# Side-chain requirements for a minibinder against a CheW-like domain

The binder covered a largely nonpolar surface on a CheW-like domain-containing protein from Planctomycetota. This surface ran from a proline-containing loop, across strands bearing valine and isoleucine, to a helix near the C-terminus, with polar and charged residues along the way.

Target sequence: MTTAGETAALDACCFIVAGHHFAVESGCVEEILRGGRPTRVPLAPPEVSGVLHLRGRIVPVIDMRRRLRLTADGAAAIHVIIRAGDEWYDLLVDDVLGVQSFPRGRIEEPGGDGLHDPRVGVVADDGHLVHLLDPQRIVQPLFRQRTSPVITHGASHVGSVA

The starting design was a helical minibinder of 87 residues that met the target mainly through its first two helices.

Starting sequence: SISILQFIAAVILIILAIPYLSKDEIKDYLKELIEFVREEVKKNPEDKDKKELLEDLEDLYDSIDDKNKKEIKEKFQKILKKHMARQ

Folding the sequences together gives this model.
Amino acid sequence: MTTAGETAALDACCFIVAGHHFAVESGCVEEILRGGRPTRVPLAPPEVSGVLHLRGRIVPVIDMRRRLRLTADGAAAIHVIIRAGDEWYDLLVDDVLGVQSFPRGRIEEPGGDGLHDPRVGVVADDGHLVHLLDPQRIVQPLFRQRTSPVITHGASHVGSVA
Amino acid sequence: SISILQFIAAVILIILAIPYLSKDEIKDYLKELIEFVREEVKKNPEDKDKKELLEDLEDLYDSIDDKNKKEIKEKFQKILKKHMARQ
Repeated sequence: MTTAGETAALDACCFIVAGHHFAVESGCVEEILRGGRPTRVPLAPPEVSGVLHLRGRIVPVIDMRRRLRLTADGAAAIHVIIRAGDEWYDLLVDDVLGVQSFPRGRIEEPGGDGLHDPRVGVVADDGHLVHLLDPQRIVQPLFRQRTSPVITHGASHVGSVA
Repeated sequence: SISILQFIAAVILIILAIPYLSKDEIKDYLKELIEFVREEVKKNPEDKDKKELLEDLEDLYDSIDDKNKKEIKEKFQKILKKHMARQ
């Protein structure tokens, strides 16, 4: 198979959000930090808890509990710095498990609508599911929520010109 | 109160959003930011740094229709660089 070597395994950084297992391709992870307090930003999307100043960059912090619509007790404290496109983002998560290698043949399609769903795959691992996320899918919807303002009591409006 | 660094960070969020937004949506986002900065200037009229940020954002807003998205991004980046250098 001419493509077998390119698709044999996916190396992914695994992390925990609200007791659930997620992962992103390890090649997009720039750094993992413990601690740090985001600076709040006016007009940030609800999923963006603020920014961190990291070695001369100002990096948006995405609250992954909010992004994934999950709830949990306590404060998330681990920062997984990723690249999505040409920009850096900080995924605020509950814990990091490390890098695992998943055979691509064991990765299944996720269920669901796909539009705001950041998942690109799911794999069974030792009695639990690991949800594989795409960095661009994590961040794109956060900024696409804004529409033309034909304003009725603060509700968003779908489309303005057909 | 909201510090100027928080408003500078808000400019960064707009820059990051530009690839995903129409020009009209960018204009609306900028208008909302201007209103927040304006309210902070009212609270502390002596704050020259916030006043100057407000003026720069208002100037961009008034000319935004004459610009494409690349030019808009460049103007936001210039505003960002100017105001970060003062901090």

Each trial made one mutation in the running best and was compared with it. All structures and effects on binding were computed, and none was tested by experiment.

## The start of helix 1 and the surrounding helices

In trial 1, under the Q6F variant, interaction with the target was predicted to be disfavoured, and the starting design was kept. The binder's Gln6, in helix 1, had rested against target Thr39 and formed a hydrogen bond to the backbone of target Arg40. With phenylalanine there, the binder could not be placed reliably. An aromatic ring cannot replace the hydrogen bond of an amide, so the loss of this polar anchor was a plausible cause.

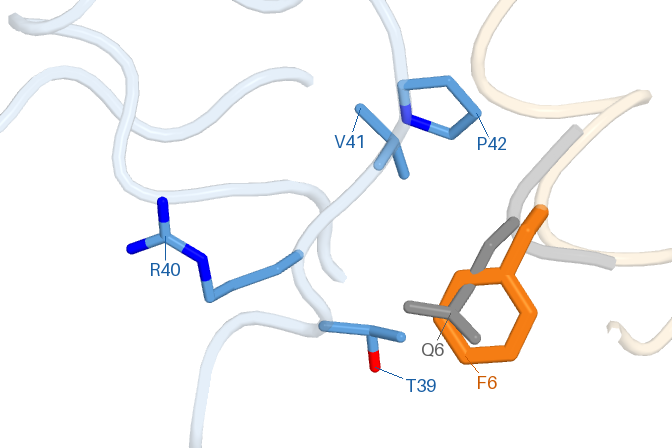
Q6F beside target Thr39, Arg40, Val41 and Pro42, with the old side chain in gray, the new one in orange and the target's residues in blue. Here and below, any dashes link polar atoms that lie close in one sampled model; only those that persist from model to model count as bonds in the text.

Trial 2 assessed D28L; the binder was predicted to underperform the running best by a wide margin, and the mutation was dropped. Asp28, in binder helix 2, had made no lasting contact with the target, and the variant gave no dependable model of the complex. Contacts therefore did not explain the result. Exchanging a charged side chain for a greasy one may have disturbed the binder itself.

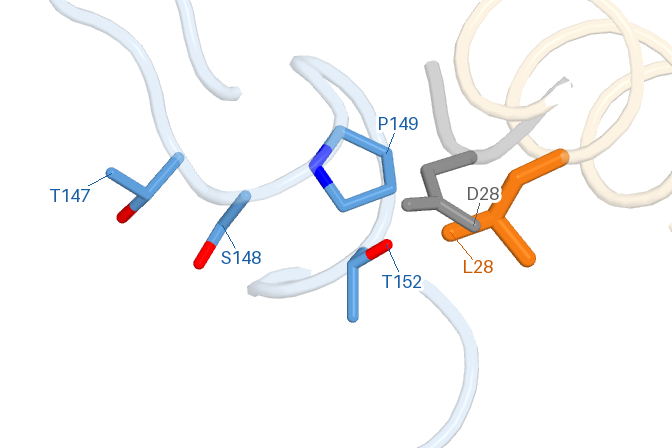
D28L with target Thr147, Ser148, Pro149 and Thr152.

In trial 3, L5F raised predicted binding greatly and became part of the running best. Leu5, in binder helix 1, had lacked a steady partner, whereas Phe5 lay against target Thr39, Val51 and Ile58. Farther along the helix, binder Leu16 gained contact with target Phe143. The larger, flat ring apparently reached a mostly nonpolar patch between the target's loop and strands that leucine had left uncovered.

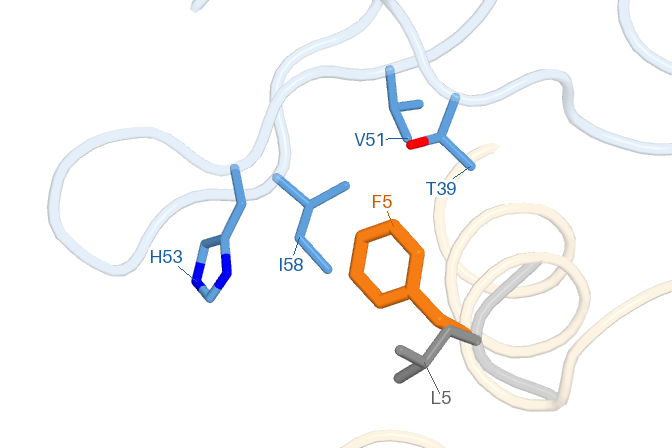
L5F with target Thr39, Val51, His53 and Ile58.

Under the L80F variant of trial 4, the modelled interaction was strongly disfavoured, so leucine stayed. Leu80, in binder helix 4, had no persistent contact with the target, and no trustworthy binding arrangement emerged for the variant. The interface offered no explanation, although a bulkier side chain might have upset the packing among the binder's own helices.

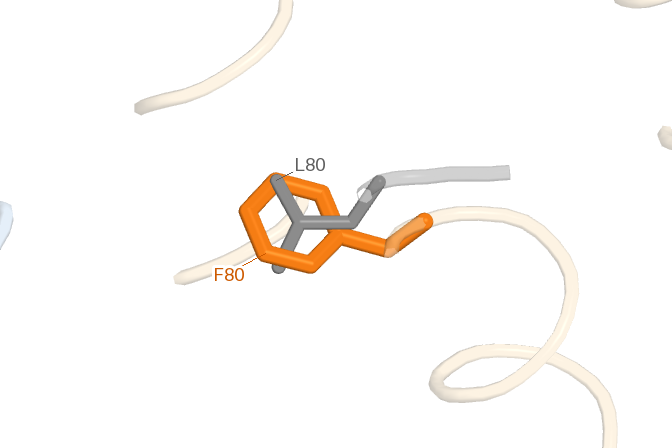
L80F, with no target residue near enough to be drawn.

## Helix 1 along the target's loop

Trial 5 assessed L13F; in the prediction, the binder fell far short of the running best, which was retained. Leu13, in binder helix 1, had sat among target Val41, Ala44 and Pro60. With phenylalanine, the binder's position on the target became uncertain. Both side chains are hydrophobic, which suggested that the difficulty lay in the size or shape of the ring.

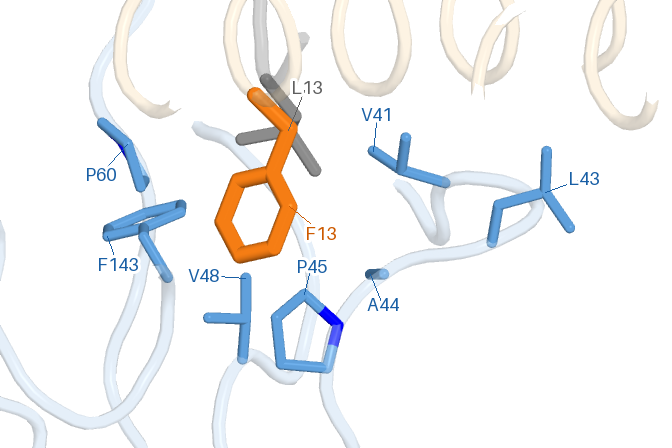
L13F, with the variant laid onto the earlier design's pose, among target Val41, Leu43, Ala44, Pro45, Val48, Pro60 and Phe143.

In trial 6, F7L raised computed binding and was carried forward alongside L5F. Phe7, in binder helix 1, had leaned on target Pro42, which Leu7 only grazed. Binder Ile2 also lost contact with Pro42, and binder Tyr29 and Glu32 came away from target Leu43. These losses did not account for an improvement. One possibility was that the smaller side chain let the helix settle more comfortably beside the loop.

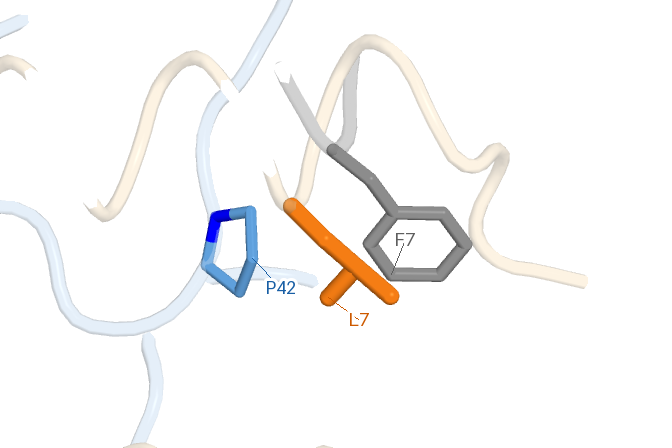
F7L beside target Pro42.

Under L13F, repeated in trial 7 on the design that now carried Leu7, interaction was predicted to be disfavoured, and Leu13 was kept. This time the ring could be located. Binder Phe13 preserved leucine's contacts with target Val41, Ala44 and Pro60 and also reached Pro45, Val48, Val51 and Phe143. Touching more of the target thus did not make a better design. Both trials of this mutation were consistent with a space that suited leucine better than a broad, rigid ring.

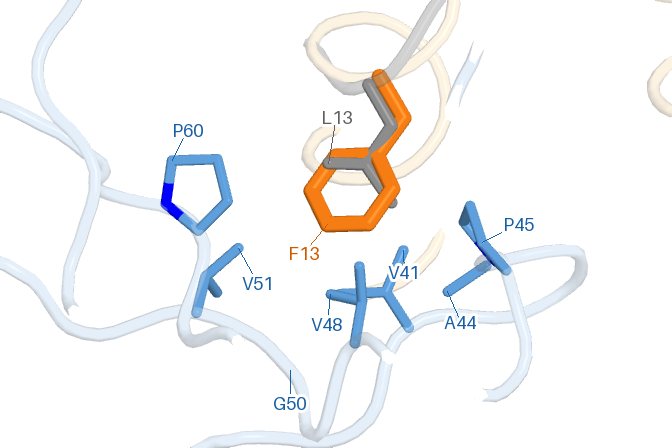
L13F among target Val41, Ala44, Pro45, Val48, Gly50, Val51 and Pro60.

## Helices 1 and 2 and their connecting loop

Trial 8 assessed L21D; the binder was expected to perform far below the running best, and the mutation was set aside. Leu21, in the binder loop after helix 1, had lain against target Arg144. Asp21 made only glancing contact with target Phe143, Arg144 and Gln145. Although an acid near an arginine might seem attractive, no salt bridge appeared. Arginine also offers a nonpolar stretch of side chain, which leucine probably covered better than the short, charged aspartate could.

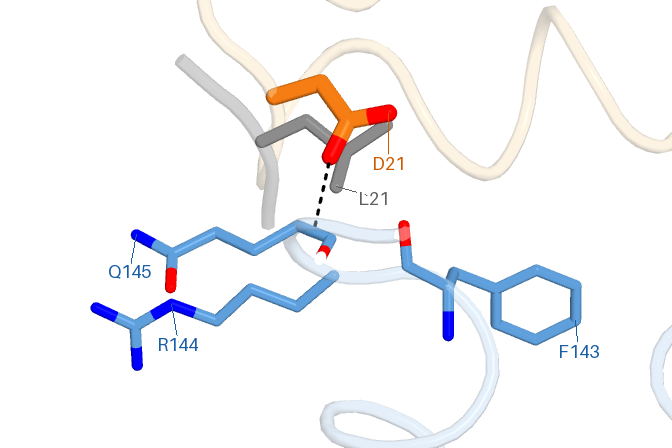
L21D with target Phe143, Arg144 and Gln145.

In trial 9, F36G lowered predicted binding sharply and was not adopted. In the running best, Phe36 of binder helix 2 rested on target Pro42, whereas Gly36 held no stable contact. Binder Ile2 and Glu32 regained contact with target Pro42 and Leu43, respectively, but this did not compensate. Glycine removed a ring well suited to lying against proline and also tends to loosen helices, and either effect could have contributed.

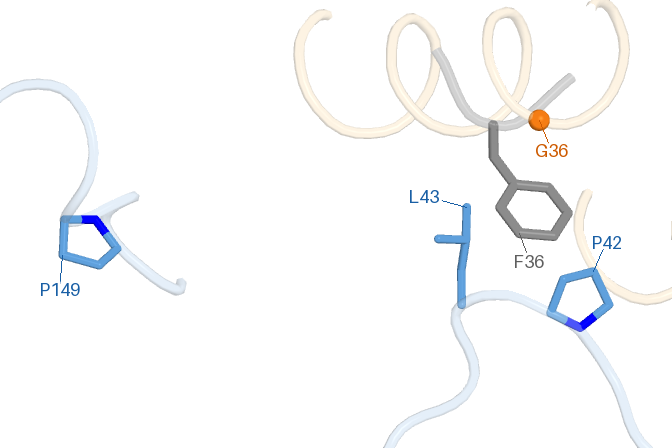
F36G with target Pro42, Leu43 and Pro149.

Under the A17S variant of trial 10, the computed interaction was essentially unaffected, and the running best kept alanine. Ala17, late in binder helix 1, had touched target Phe143, and Ser17 did the same. Serine is only a little larger than alanine, and its hydroxyl seemed to be accommodated without adding anything useful.

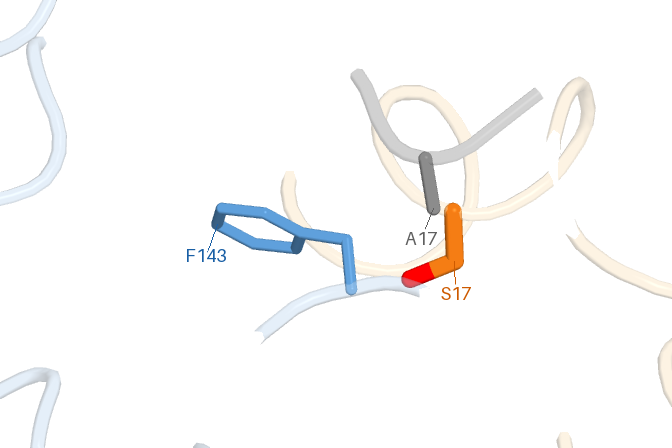
A17S beside target Phe143.

Trial 11 assessed A9I; the modelled binder greatly underperformed the running best, so Ala9 remained. Like alanine, isoleucine at this position in binder helix 1 met target Val41 and Val51. However, binder Phe5 lost its hold on target Val51 and Ile58, and binder Met84 also parted from Ile58. The branched side chain probably acted as a wedge where the helix approached the target closely, preserving its own contacts at the expense of others.

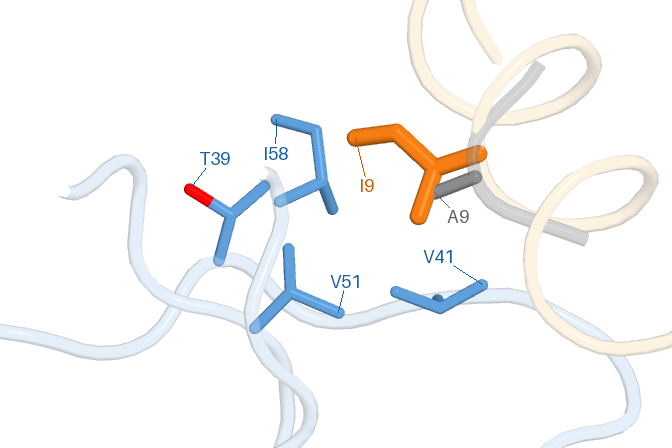
A9I with target Thr39, Val41, Val51 and Ile58.

In trial 12, D28E kept predicted binding steady and was not carried forward. Neither aspartate nor glutamate at this position in binder helix 2 engaged the target consistently. Set beside the large predicted loss with leucine, the result suggested that charge or polarity mattered here more than side-chain length, for reasons the contacts did not reveal.

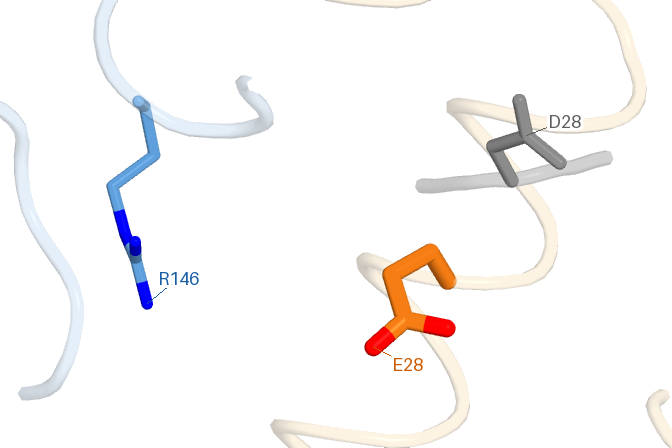
D28E with target Arg146.

Under the L7P variant of trial 13, interaction was predicted to be heavily disfavoured, and Leu7 was retained. Proline, like leucine, merely brushed target Pro42. Binder Glu32 gained contact with target Leu43, but binder Gln6 lost its hydrogen bond to the backbone of target Arg40. Unlike phenylalanine and leucine, proline lacks a backbone amide hydrogen and constrains the chain, so it may have distorted helix 1 and displaced the neighbouring glutamine.

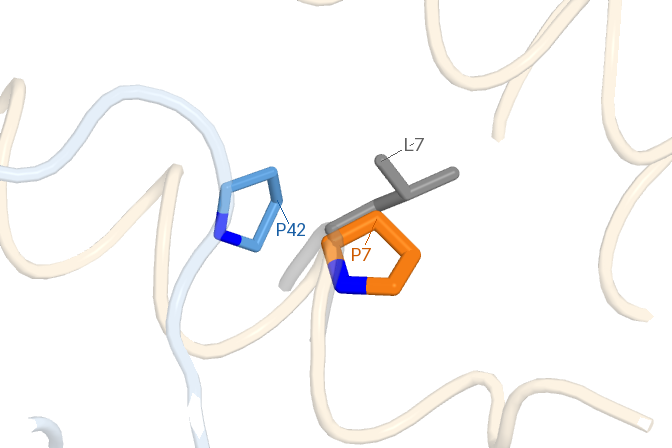
L7P beside target Pro42.

## The target's strands and C-terminal region

Trial 14 assessed I12Y; the binder was predicted to outperform the running best and replaced it. Ile12, in binder helix 1, had contacted target Ile58. Tyr12 kept that contact, extended to target Pro60 and formed a hydrogen bond with target Glu87. Meanwhile, binder Tyr20 gained contact with target Arg144 and gave up its hydrogen bond to target Gln136. Tyrosine appeared to suit this boundary between nonpolar and charged surface, with its ring covering the former and its hydroxyl reaching the carboxylate.

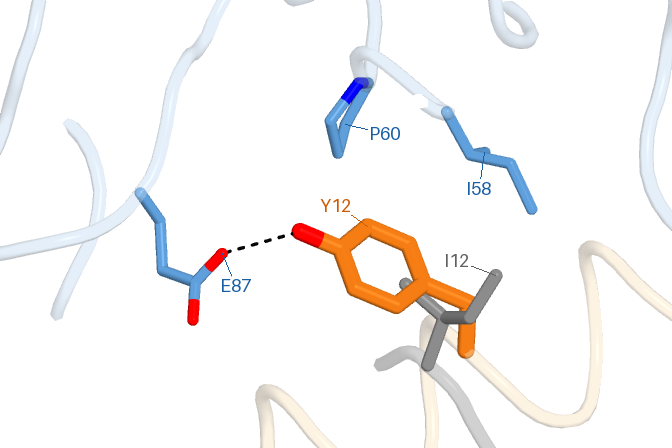
I12Y with target Ile58, Pro60 and Glu87.

In trial 15, Y29R left computed binding about level, and the running best was unchanged. Tyr29, in binder helix 2, had rested against target Leu43 and Arg146, whereas Arg29 scarcely reached Arg146. Binder Ala10 also lost contact with target Pro42. Since neither these losses nor a positive charge near a target arginine carried an evident cost, the position seemed to contribute little.

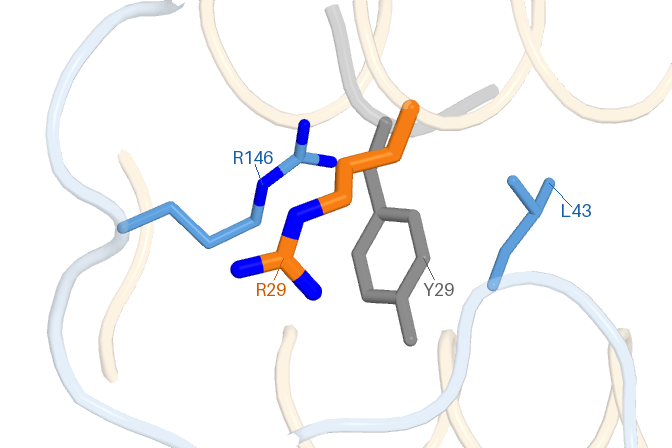
Y29R with target Leu43 and Arg146.

Under the Y20Q variant of trial 16, the predicted interaction was largely unaffected, and tyrosine was kept. Tyr20, at the end of binder helix 1, had lain along Gln140, Phe143 and Arg144 of the target's helix. Gln20 retained only the contact with Gln140. The ring's wider coverage was apparently dispensable when another polar side chain took its place.

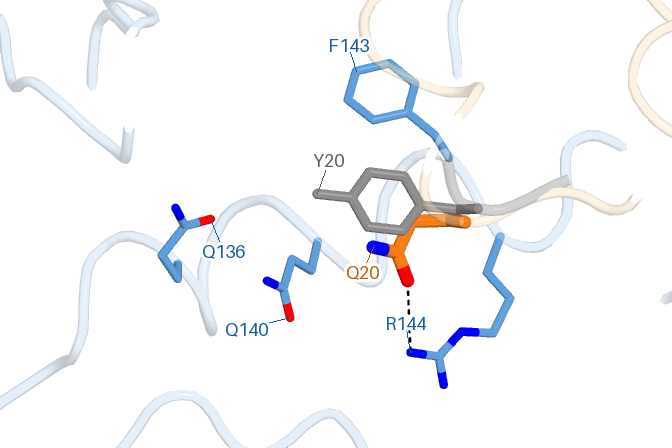
Y20Q with target Gln136, Gln140, Phe143 and Arg144.

Trial 17 assessed Y20H; the binder was expected to perform like the running best, which stayed in place. Binder His20 reproduced tyrosine's contacts with target Gln140, Phe143 and Arg144, while binder Phe5 lost contact with target Thr39. The similar outcomes for tyrosine, glutamine and histidine pointed to a tolerant position, at least among fairly large side chains with a polar group.

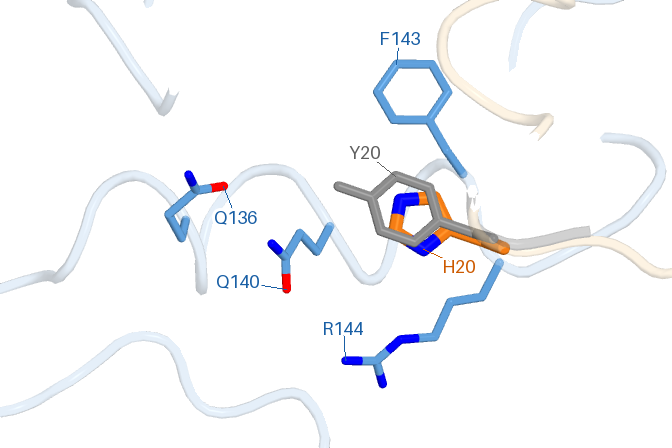
Y20H with target Gln136, Gln140, Phe143 and Arg144.

In trial 18, A17S, now made in the design carrying Tyr12, kept modelled binding steady and was not retained. Binder Ala17 had sat against target Phe143, which Ser17 only skimmed. Serine had thus been neutral whether this contact persisted or faded, suggesting that little depended on it.

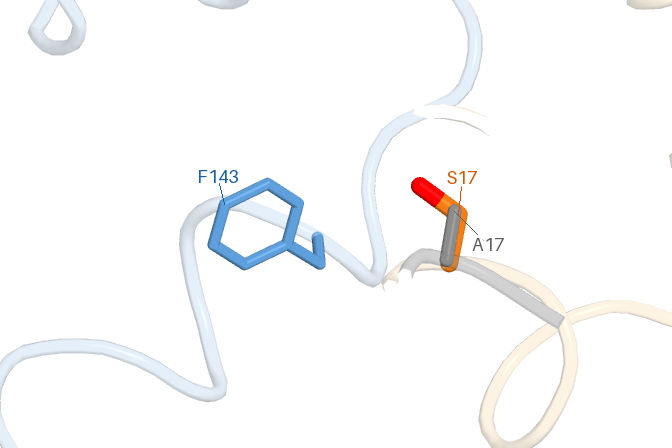
A17S next to target Phe143.

## The whole interface

The best design overall was the one from trial 14, which carried L5F, F7L and I12Y. It was predicted to bind far better than the starting design, and its interface was modelled with confidence.

Final sequence: SISIFQLIAAVYLIILAIPYLSKDEIKDYLKELIEFVREEVKKNPEDKDKKELLEDLEDLYDSIDDKNKKEIKEKFQKILKKHMARQ

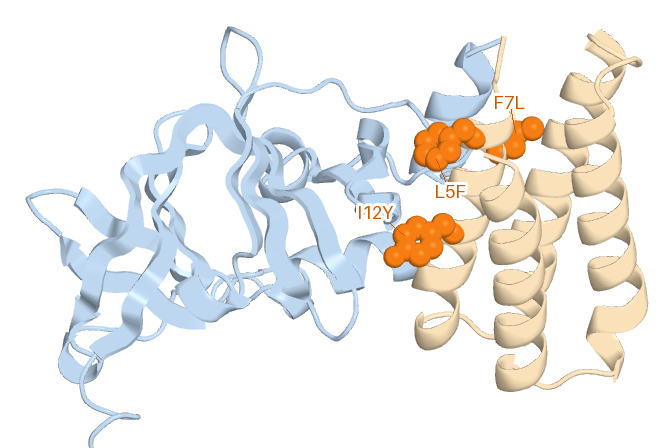
The whole final complex, with the target in pale blue, the binder in pale orange and the side chains that differ from the start as orange spheres.

The predictions favoured a binder whose first helix laid a closely fitted hydrophobic face across the target's loop and strands. Aromatic residues helped at binder position 5, where phenylalanine covered target Thr39, Val51, His53 and Ile58, and at position 12, where tyrosine combined nonpolar contact with a hydrogen bond to target Glu87. On the same face, the models preferred a small alanine at position 9, leucine at position 13, and glutamine at position 6 for its bond to the target backbone. Leucine was the best of the residues tried at position 7.

Beyond that helix, the predictions favoured hydrophobic support from binder Leu21 against target Arg144 and from binder Phe36 against target Pro42, along with an acidic residue at binder position 28. Binder positions 17, 20 and 29 accepted the polar or charged replacements tried. Binder Ala10, Leu16, Leu33 and Met84 added packing, and binder Glu32 formed a salt bridge with target Arg146, but none of these was varied, so their importance remained open.

The changes to avoid in the binder, according to the predictions, were added bulk at positions 9, 13 and 80, proline at position 7, glycine at position 36, aspartate at position 21, and hydrophobic replacements for Gln6 or Asp28. Larger side chains were favoured where they appeared to reach uncovered target surface, and disfavoured where the fit already seemed close.